The binder covers a largely helical surface of a T6SS transcription factor RovC-like DNA binding domain-containing protein from Hyphomicrobiales, where charged and hydrophobic side chains lie close together. The target sequence may represent a single domain of that protein.

Target: MNGSTGTDGTQSSTLRDEVPWSESLTSYDRQHFKIYLRILDACADNASEEEMAHRILGIDPSIEPVRAKKALRSHIDRANWMVTTGYKELFAG

Starting antibody Fv: VH: QVQLVQSGAEVKKPGASVKVSCKGSGYTFSFYAIHWVRQAPGQRLEWIGEIETNVGITYYNQKFKGRVTLTVDISASTAYMELSSLRSEDTAVYYCARLIDRFLRPGEEDVWGQGTLVTVSS VL: DVVMTQSPLSLPVTPGEPASISCRSSQSLLELGRFSILNWYLQKPGQSPQLLIYGVSNRYSGVPDRFSGSGSGTDFTLKISRVEAEDVGVYYCMQEDPWFSTFGQGTKVEIK

Modelled complex:
């Protein structure tokens, strides 16, 4: 159950296909920060997008190819923002 | 409060398997990975692996790959570590932990289970 | 494979005096993975490990300011400015990487 608000307290996956975008760090970013680091590390090693979607996001590209590509691209874009902009908020404060 | 509570001590024979449970409470279980670490008597802490509880993706220390399986039951807020083909050198205290994720996040806590002694003897 | 080597392995201390523990990695943490970092833990007898320092130099919540960490690359240090009796136990450095973690062999700190 998330917090004490009294909403339907299902414990579902927090991973989203589309990263919530903001010009500041979001709660999604803080909850999935290691995913961004793995993506950046894998990209630097020239890992295939299919392997990254499967091993980092848990989306099997042989079963859900459109979803895998879309979700991975969304997370890659946010990870790149973390390198150029978002990490400064972590160290600032 | 955030807690990780592990299953009780086990005595096994060589060649058997053991499955240790780790139940989380006081937080949303799927928000944080669970790490597994062991410590043989008088030895260093040794990282076994981790599981991303939200999707069940695992990362293993290569030393244990092929013998260890990490799983989760999100509805029970419980992670499991199964180690197969046990040998005497697998005798150790096995910990589950929610490790701090490198940068300080609001509410981030480093939380360890109490440990589970697994003894492997003939 | 990264090997973390601590020195000394045994450190008898007198209360009120400083102590210093070294941790050396077999590979530069800057090269191993661009996001590899170094943490320090204390394990008291019969207890689970407890975090002291994360990200080389940041004190974890509730950790007294007599503990400090420093270093970069391959060489890292934990310092205790004035050792207290409650500081006894085994200190571990830990390399943390997005894919795996590695502990040092530990430094046992005892009151002499």
């Amino acid at each position: 159950m998330n917090g004490s608000t009294g909403t339907d307290g299902t414990q579902s996956s927090t991973l989203r296909d589309e990263v919530p975008w903001s010009e500041s760090l979001t709660s999604y970013d803080r909850q999935h920060f290691k995913i961004y680091l793995r993506i950046l590390d894998a990209c630097a090693d020239n890992a295939s997008e299919e392997e990254m979607a499967h091993r980092i996001l848990g989306i099997d590209p042989s079963i859900e190819p459109v979803r895998a590509k879309k979700a991975l691209r969304s997370h890659i874009d946010r990870a790149n923002w973390m390198v150029t902009t978002g990490y400064k908020e972590l160290f600032a404060g | 409060q955030v807690q990780l509570v592990q299953s009780g001590a086990e005595v096994k024979k060589p060649g058997a398997s053991v499955k240790v449970s780790c139940k989380g409470s006081g937080y949303t279980f799927s928000f944080y990975a669970i790490h597994w670490v062991r410590q043989a008597p008088g030895q260093r802490l040794e990282w076994i692996g981790e599981i991303e509880t939200n999707v069940g993706i695992t990362y293993y220390n290569q030393k244990f790959k092929g013998r260890v399986t990490l799983t989760v039951d999100i509805s029970a807020s419980t992670a499991y570590m199964e180690l197969s083909s046990l040998r005497s050198e697998d005798t150790a205290v096995y910990y589950c932990a929610r490790l701090i994720d490198r940068f300080l996040r609001p509410g981030e806590e480093d939380v360890w289970g109490q440990g589970t002694l697994v003894t492997v003897s003939s | 494979d990264v090997v973390m080597t601590q020195s000394p392995l045994s450190l008898p201390v007198t209360p009120g005096e400083p102590a210093s523990i070294s941790c050396r990695s077999s590979q530069s943490l800057l090269e191993l993975g661009r996001f590899s970092i170094l943490n320090w833990y204390l394990q008291k007898p019969g207890q689970s490990p407890q975090l002291l320092i994360y990200g080389v130099s940041n004190r974890y919540s509730g950790v007294p300011d007599r503990f400090s960490g420093s270093g970069s690359g391959t060489d890292f240090t934990l310092k205790i400015s004035r050792v207290e009796a409650e500081d006894v136990g085994v200190y571990y450095c830990m390399q943390e990487d997005p894919w795996f973690s590695t502990f040092g062999q530990g430094t046992k700190v005892e009151i002499k």

HC and LC mark the binder's heavy and light chains, and residues without either label belong to the target. Numbering runs sequentially along each chain. Every structure described here, and every gain, loss or lack of change, is a computational estimate rather than a measurement.

The starting design serves as the current lead, and the first candidate adds HC T28Y in CDR-H1 and HC N54Q in CDR-H2. The predicted effect is strongly negative. HC Thr28 only grazes Gln11, while HC Asn54 lies lightly against Ser13, Leu15 and His32. Both replacements are larger and may crowd this edge of the site, but the candidate has no reliable pose in which to check that.

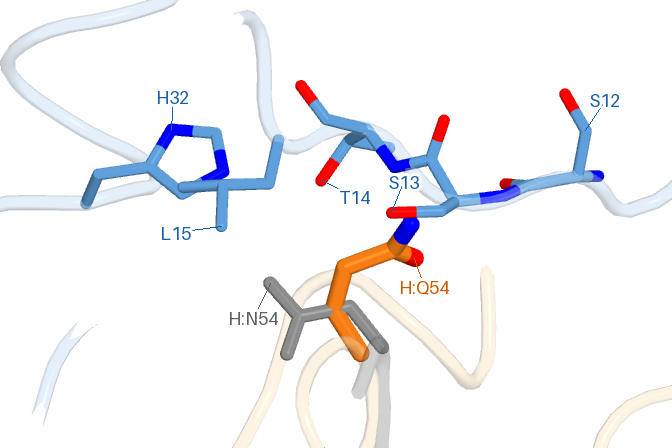
HC N54Q is overlaid on the earlier pose near Ser13, Leu15 and His32, with the old side chain gray, the new one orange and target residues blue. Here and below, any dashes link polar atoms that lie close in one sampled model; the text counts only contacts that most of the models share.

HC L99E and HC R102L change CDR-H3 together, with a positive predicted effect. HC Leu99 has no consistent partner on the target, whereas glutamate rests against Lys34 and forms a salt bridge with it. HC Arg102 leans on Leu37, and its replacement just brushes Phe33. The binder shifts, losing the hydrogen bond from HC Arg105 to the Arg30 backbone and the contact between LC Phe35 and Leu40. Adding an acid and removing a positive charge plausibly both suit this basic patch, though their contributions cannot be separated. This candidate becomes the current lead.

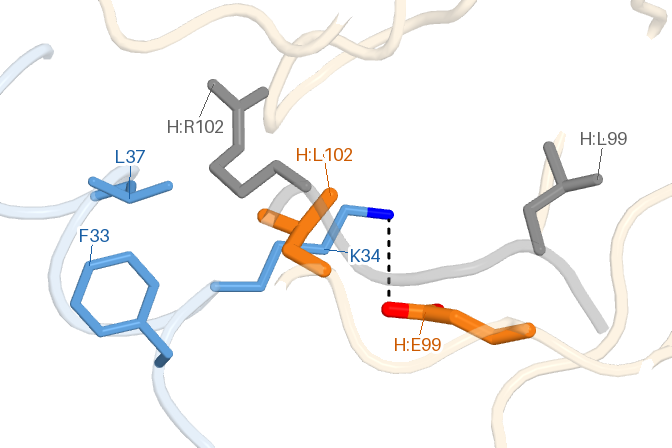
HC L99E and HC R102L are shown with target Phe33, Lys34 and Leu37.

For HC Y59K in CDR-H2 with LC D97W in CDR-L3, the predicted effect is large and negative. HC Tyr59 lies against Arg38 and hydrogen-bonds to the Arg55 backbone, and LC Asp97 sits just within reach of Lys34. No dependable pose emerges. Lysine would put a positive charge beside arginine, and tryptophan would replace a small acid with a bulky ring, so either could be responsible.

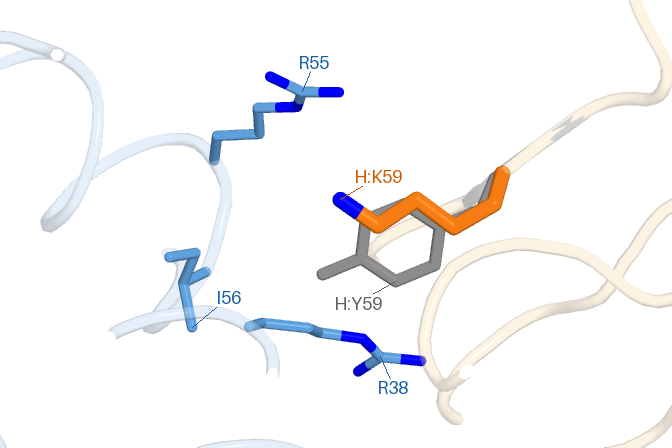
HC Y59K is laid onto the earlier pose beside target Arg38, Arg55 and Ile56.

Combining HC E50F in CDR-H2 with HC R105S in CDR-H3 has a strongly negative predicted effect. In the current lead, HC Glu50 forms salt bridges with both Lys34 and Arg38, while HC Arg105 makes no lasting contact. The candidate cannot be placed with confidence. Phenylalanine cannot form either bridge, which is a likely explanation, although the serine may also contribute.

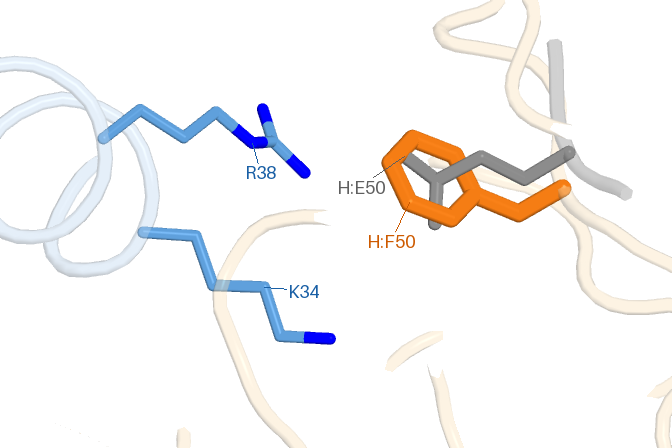
HC E50F appears with target Lys34 and Arg38.

Another candidate pairs HC F31R in CDR-H1 with HC D101H in CDR-H3, and its predicted effect is sharply negative. HC Phe31 rests on Ser13, and HC Asp101 makes glancing contact with Arg30. The new contacts are uncertain, but both substitutions move the binder's charge in the positive direction, which may sit poorly with a site rich in arginine and lysine.

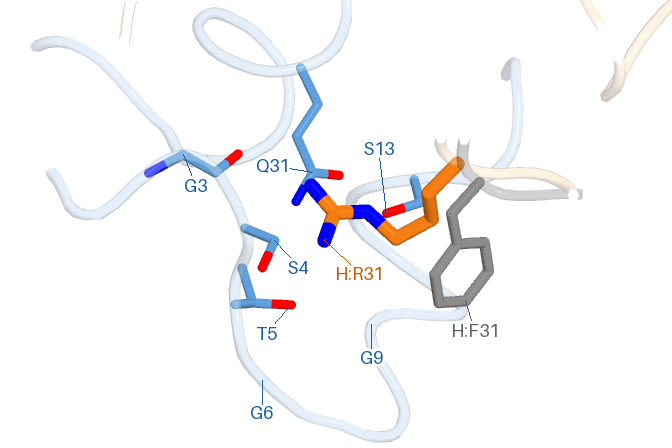
HC F31R is overlaid on the earlier pose with target Ser13, Gln31 and residues near the N-terminus.

With HC G107F in CDR-H3 and LC G33Y in CDR-L1, the predicted effect is positive. Neither glycine engages the target steadily. HC Phe107 does not either, and LC Tyr33 only skims Asp41, but HC Arg105 regains its hydrogen bond to the Arg30 backbone. Replacing flexible glycines may steady the loops, an indirect benefit that cannot be assigned to one substitution. Both are carried into the current lead.

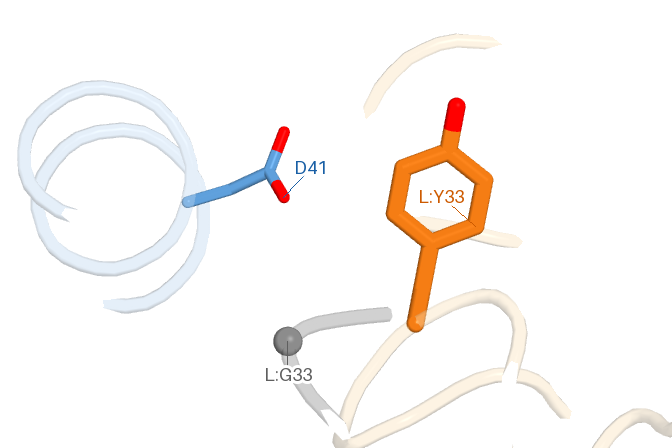
LC G33Y is shown beside target Asp41, with the earlier binder laid onto the new pose.

HC E50D, made alone, has a negative predicted effect. The salt bridges from HC Glu50 to Lys34 and Arg38 disappear, and aspartate finds no stable partner on the target. The charge is unchanged but the side chain is one methylene shorter, which suggests that this position needs reach as well as charge.

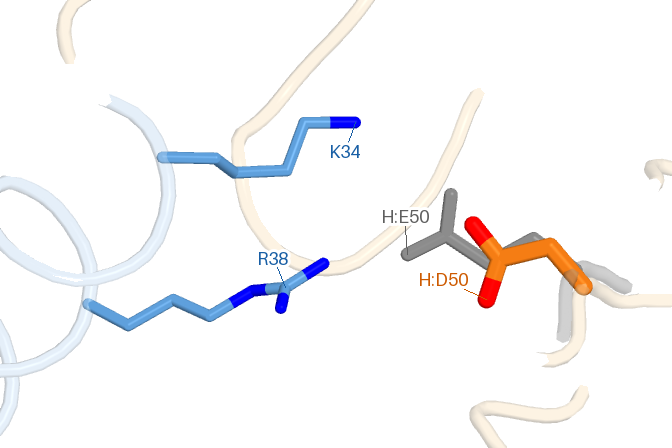
HC E50D is drawn with target Lys34 and Arg38.

When HC E99Y is joined by LC D97Q, the predicted effect is strongly negative. Tyrosine cannot keep the salt bridge from HC Glu99 to Lys34, and glutamine removes another acid at the fringe of the same lysine. No trustworthy pose results. Poorer charge pairing around Lys34 is a reasonable inference, though the bulk of tyrosine could matter too.

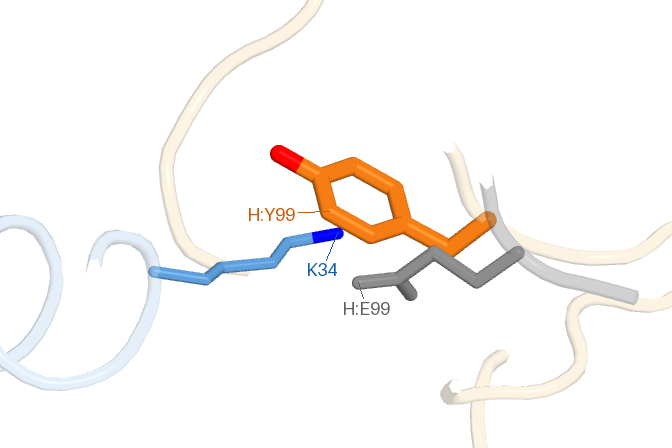
HC E99Y is shown with target Lys34.

The substitution HC I57V trims a methyl group from CDR-H2, and the predicted effect is positive. Isoleucine presses against Leu57 and Gly58, whereas valine makes only light contact along the stretch from His54 to Gly58. These contacts do not explain the gain, although a smaller branched side chain may be easier to accommodate. The current lead now includes HC Val57.

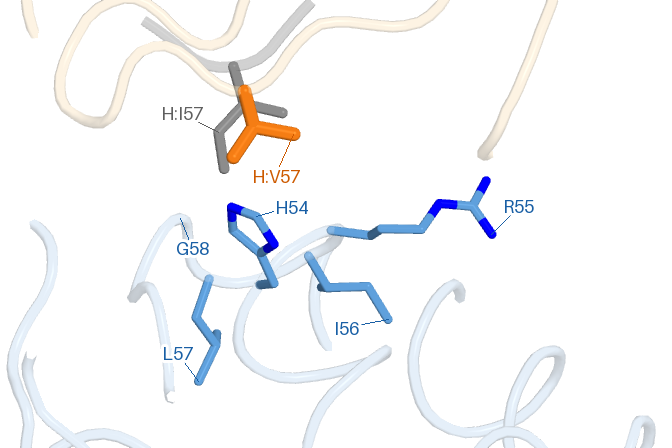
HC I57V appears alongside the target stretch from His54 to Gly58.

For HC D101T in CDR-H3, the predicted effect is large and negative. Neither the aspartate in the current lead nor the threonine holds a steady target contact, yet the hydrogen bond from HC Arg105 to the Arg30 backbone is lost. Aspartate may help shape the loop or balance its charge, which would also fit the earlier candidate containing HC D101H.

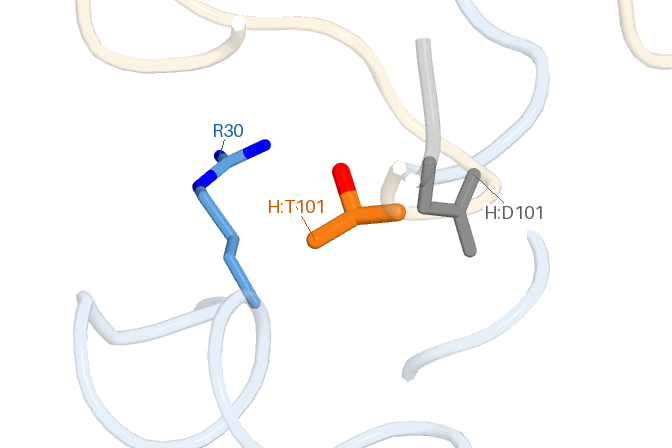
HC D101T is drawn with target Arg30.

HC E52F in CDR-H2 and LC F35Y in CDR-L1 together give a strongly negative predicted effect. HC Glu52 forms a salt bridge with Arg38, while phenylalanine settles against His32 and Ile35 instead. LC Tyr35 loses the contact that LC Phe35 makes with Leu37. The binder moves and LC Glu96 gains a salt bridge to Lys34, but the new interactions apparently fail to make up for the old ones.

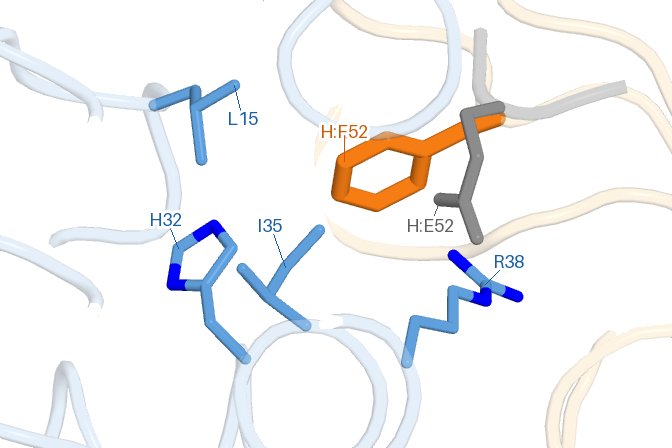
HC E52F is shown among target Leu15, His32, Ile35 and Arg38.

On its own, LC F35Y has a roughly neutral predicted effect, and the current lead keeps phenylalanine. The contact with Leu37 again disappears, so it seems dispensable. This points to HC E52F, and probably its lost salt bridge, as the main liability in the preceding pair.

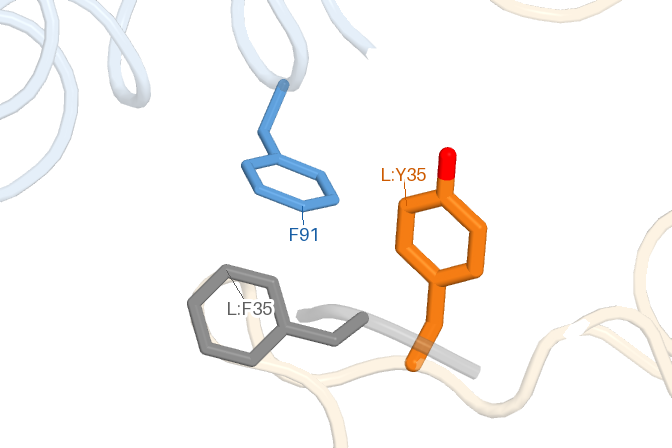
LC F35Y appears with target Phe91, with the earlier binder laid onto the new pose.

The predicted effect of HC F103N in CDR-H3 is sharply negative. The phenyl ring nestles against Leu90 and Phe91, whereas asparagine merely grazes Arg30. As the pose shifts, neighbouring HC Leu104 loses its backbone hydrogen bond to Arg30 and its contacts with Phe33 and Leu90. A small polar side chain is a poor match for this hydrophobic patch, and the ring probably anchors the adjoining loop as well.

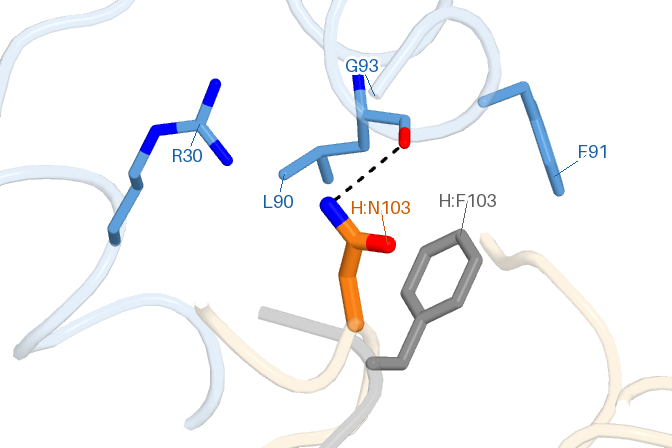
HC F103N is drawn with target Arg30, Leu90, Phe91 and Gly93.

Bringing HC E52F and HC D101T into one candidate yields a strongly negative predicted effect. It removes both the salt bridge to Arg38 and the aspartate suspected of supporting CDR-H3, and no reliable pose is found. This agrees with the earlier candidates carrying either substitution.

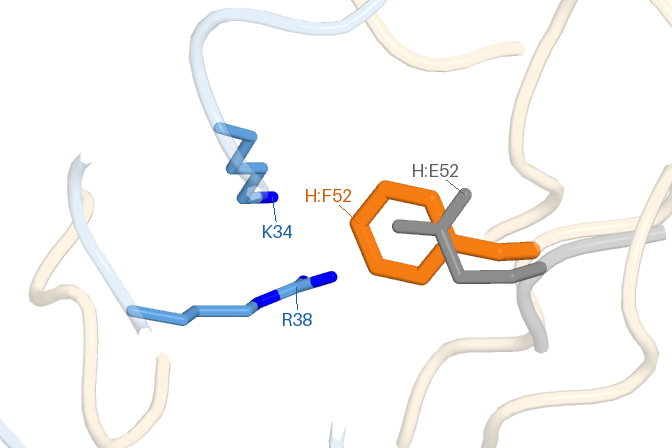
HC E52F is overlaid on the earlier pose near target Lys34 and Arg38.

LC E96D shortens an acid in CDR-L3, with a large negative predicted effect. LC Glu96 has no persistent target contact in the current lead, and the candidate's placement is uncertain, so contacts offer no explanation. The longer side chain may support the structure of the binding loops.

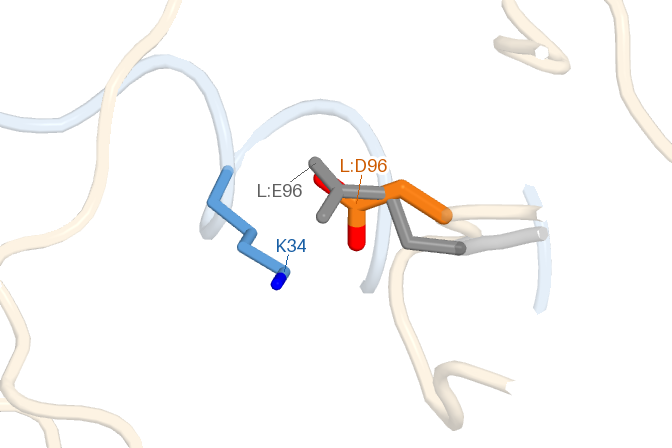
LC E96D is shown with target Lys34.

The best design overall carries HC I57V, HC L99E, HC R102L, HC G107F and LC G33Y. Relative to the start, their combined predicted effect is strongly positive, and the interface is modelled with confidence.

Final design: VH: QVQLVQSGAEVKKPGASVKVSCKGSGYTFSFYAIHWVRQAPGQRLEWIGEIETNVGVTYYNQKFKGRVTLTVDISASTAYMELSSLRSEDTAVYYCAREIDLFLRPFEEDVWGQGTLVTVSS VL: DVVMTQSPLSLPVTPGEPASISCRSSQSLLELYRFSILNWYLQKPGQSPQLLIYGVSNRYSGVPDRFSGSGSGTDFTLKISRVEAEDVGVYYCMQEDPWFSTFGQGTKVEIK

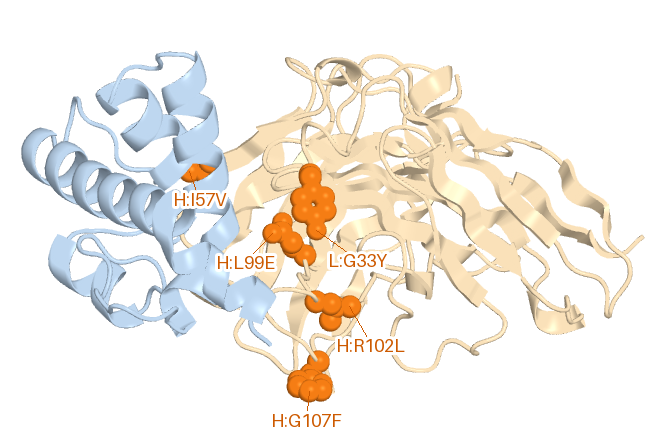
The whole final complex shows the target in pale blue and the binder in pale orange, with side chains that differ from the start as orange spheres.

The predictions favor a binder that meets Lys34 and Arg38 with long acidic side chains: HC Glu50 bridges both, HC Glu52 pairs with Arg38, and HC Glu99 pairs with Lys34. They also favor a large hydrophobic residue, here HC Phe103, against Leu90 and Phe91, with HC Leu104 beside it on Phe33 and Leu90. HC Tyr59 and LC Trp99 flank Arg38 with aromatic rings and hydrogen-bond to the Arg55 backbone and Asp41 respectively, although no candidate isolates their contributions. At HC position 57, valine is preferred to isoleucine.

The changes to avoid, on these predictions, are shortening HC Glu50, trading the bridging glutamates for aromatic rings, placing a small polar residue on the hydrophobic patch and, less certainly, adding positive charge. HC Asp101 and LC Glu96 are also best retained, since even modest substitutions there have large negative predicted effects despite their lack of steady contact with the target.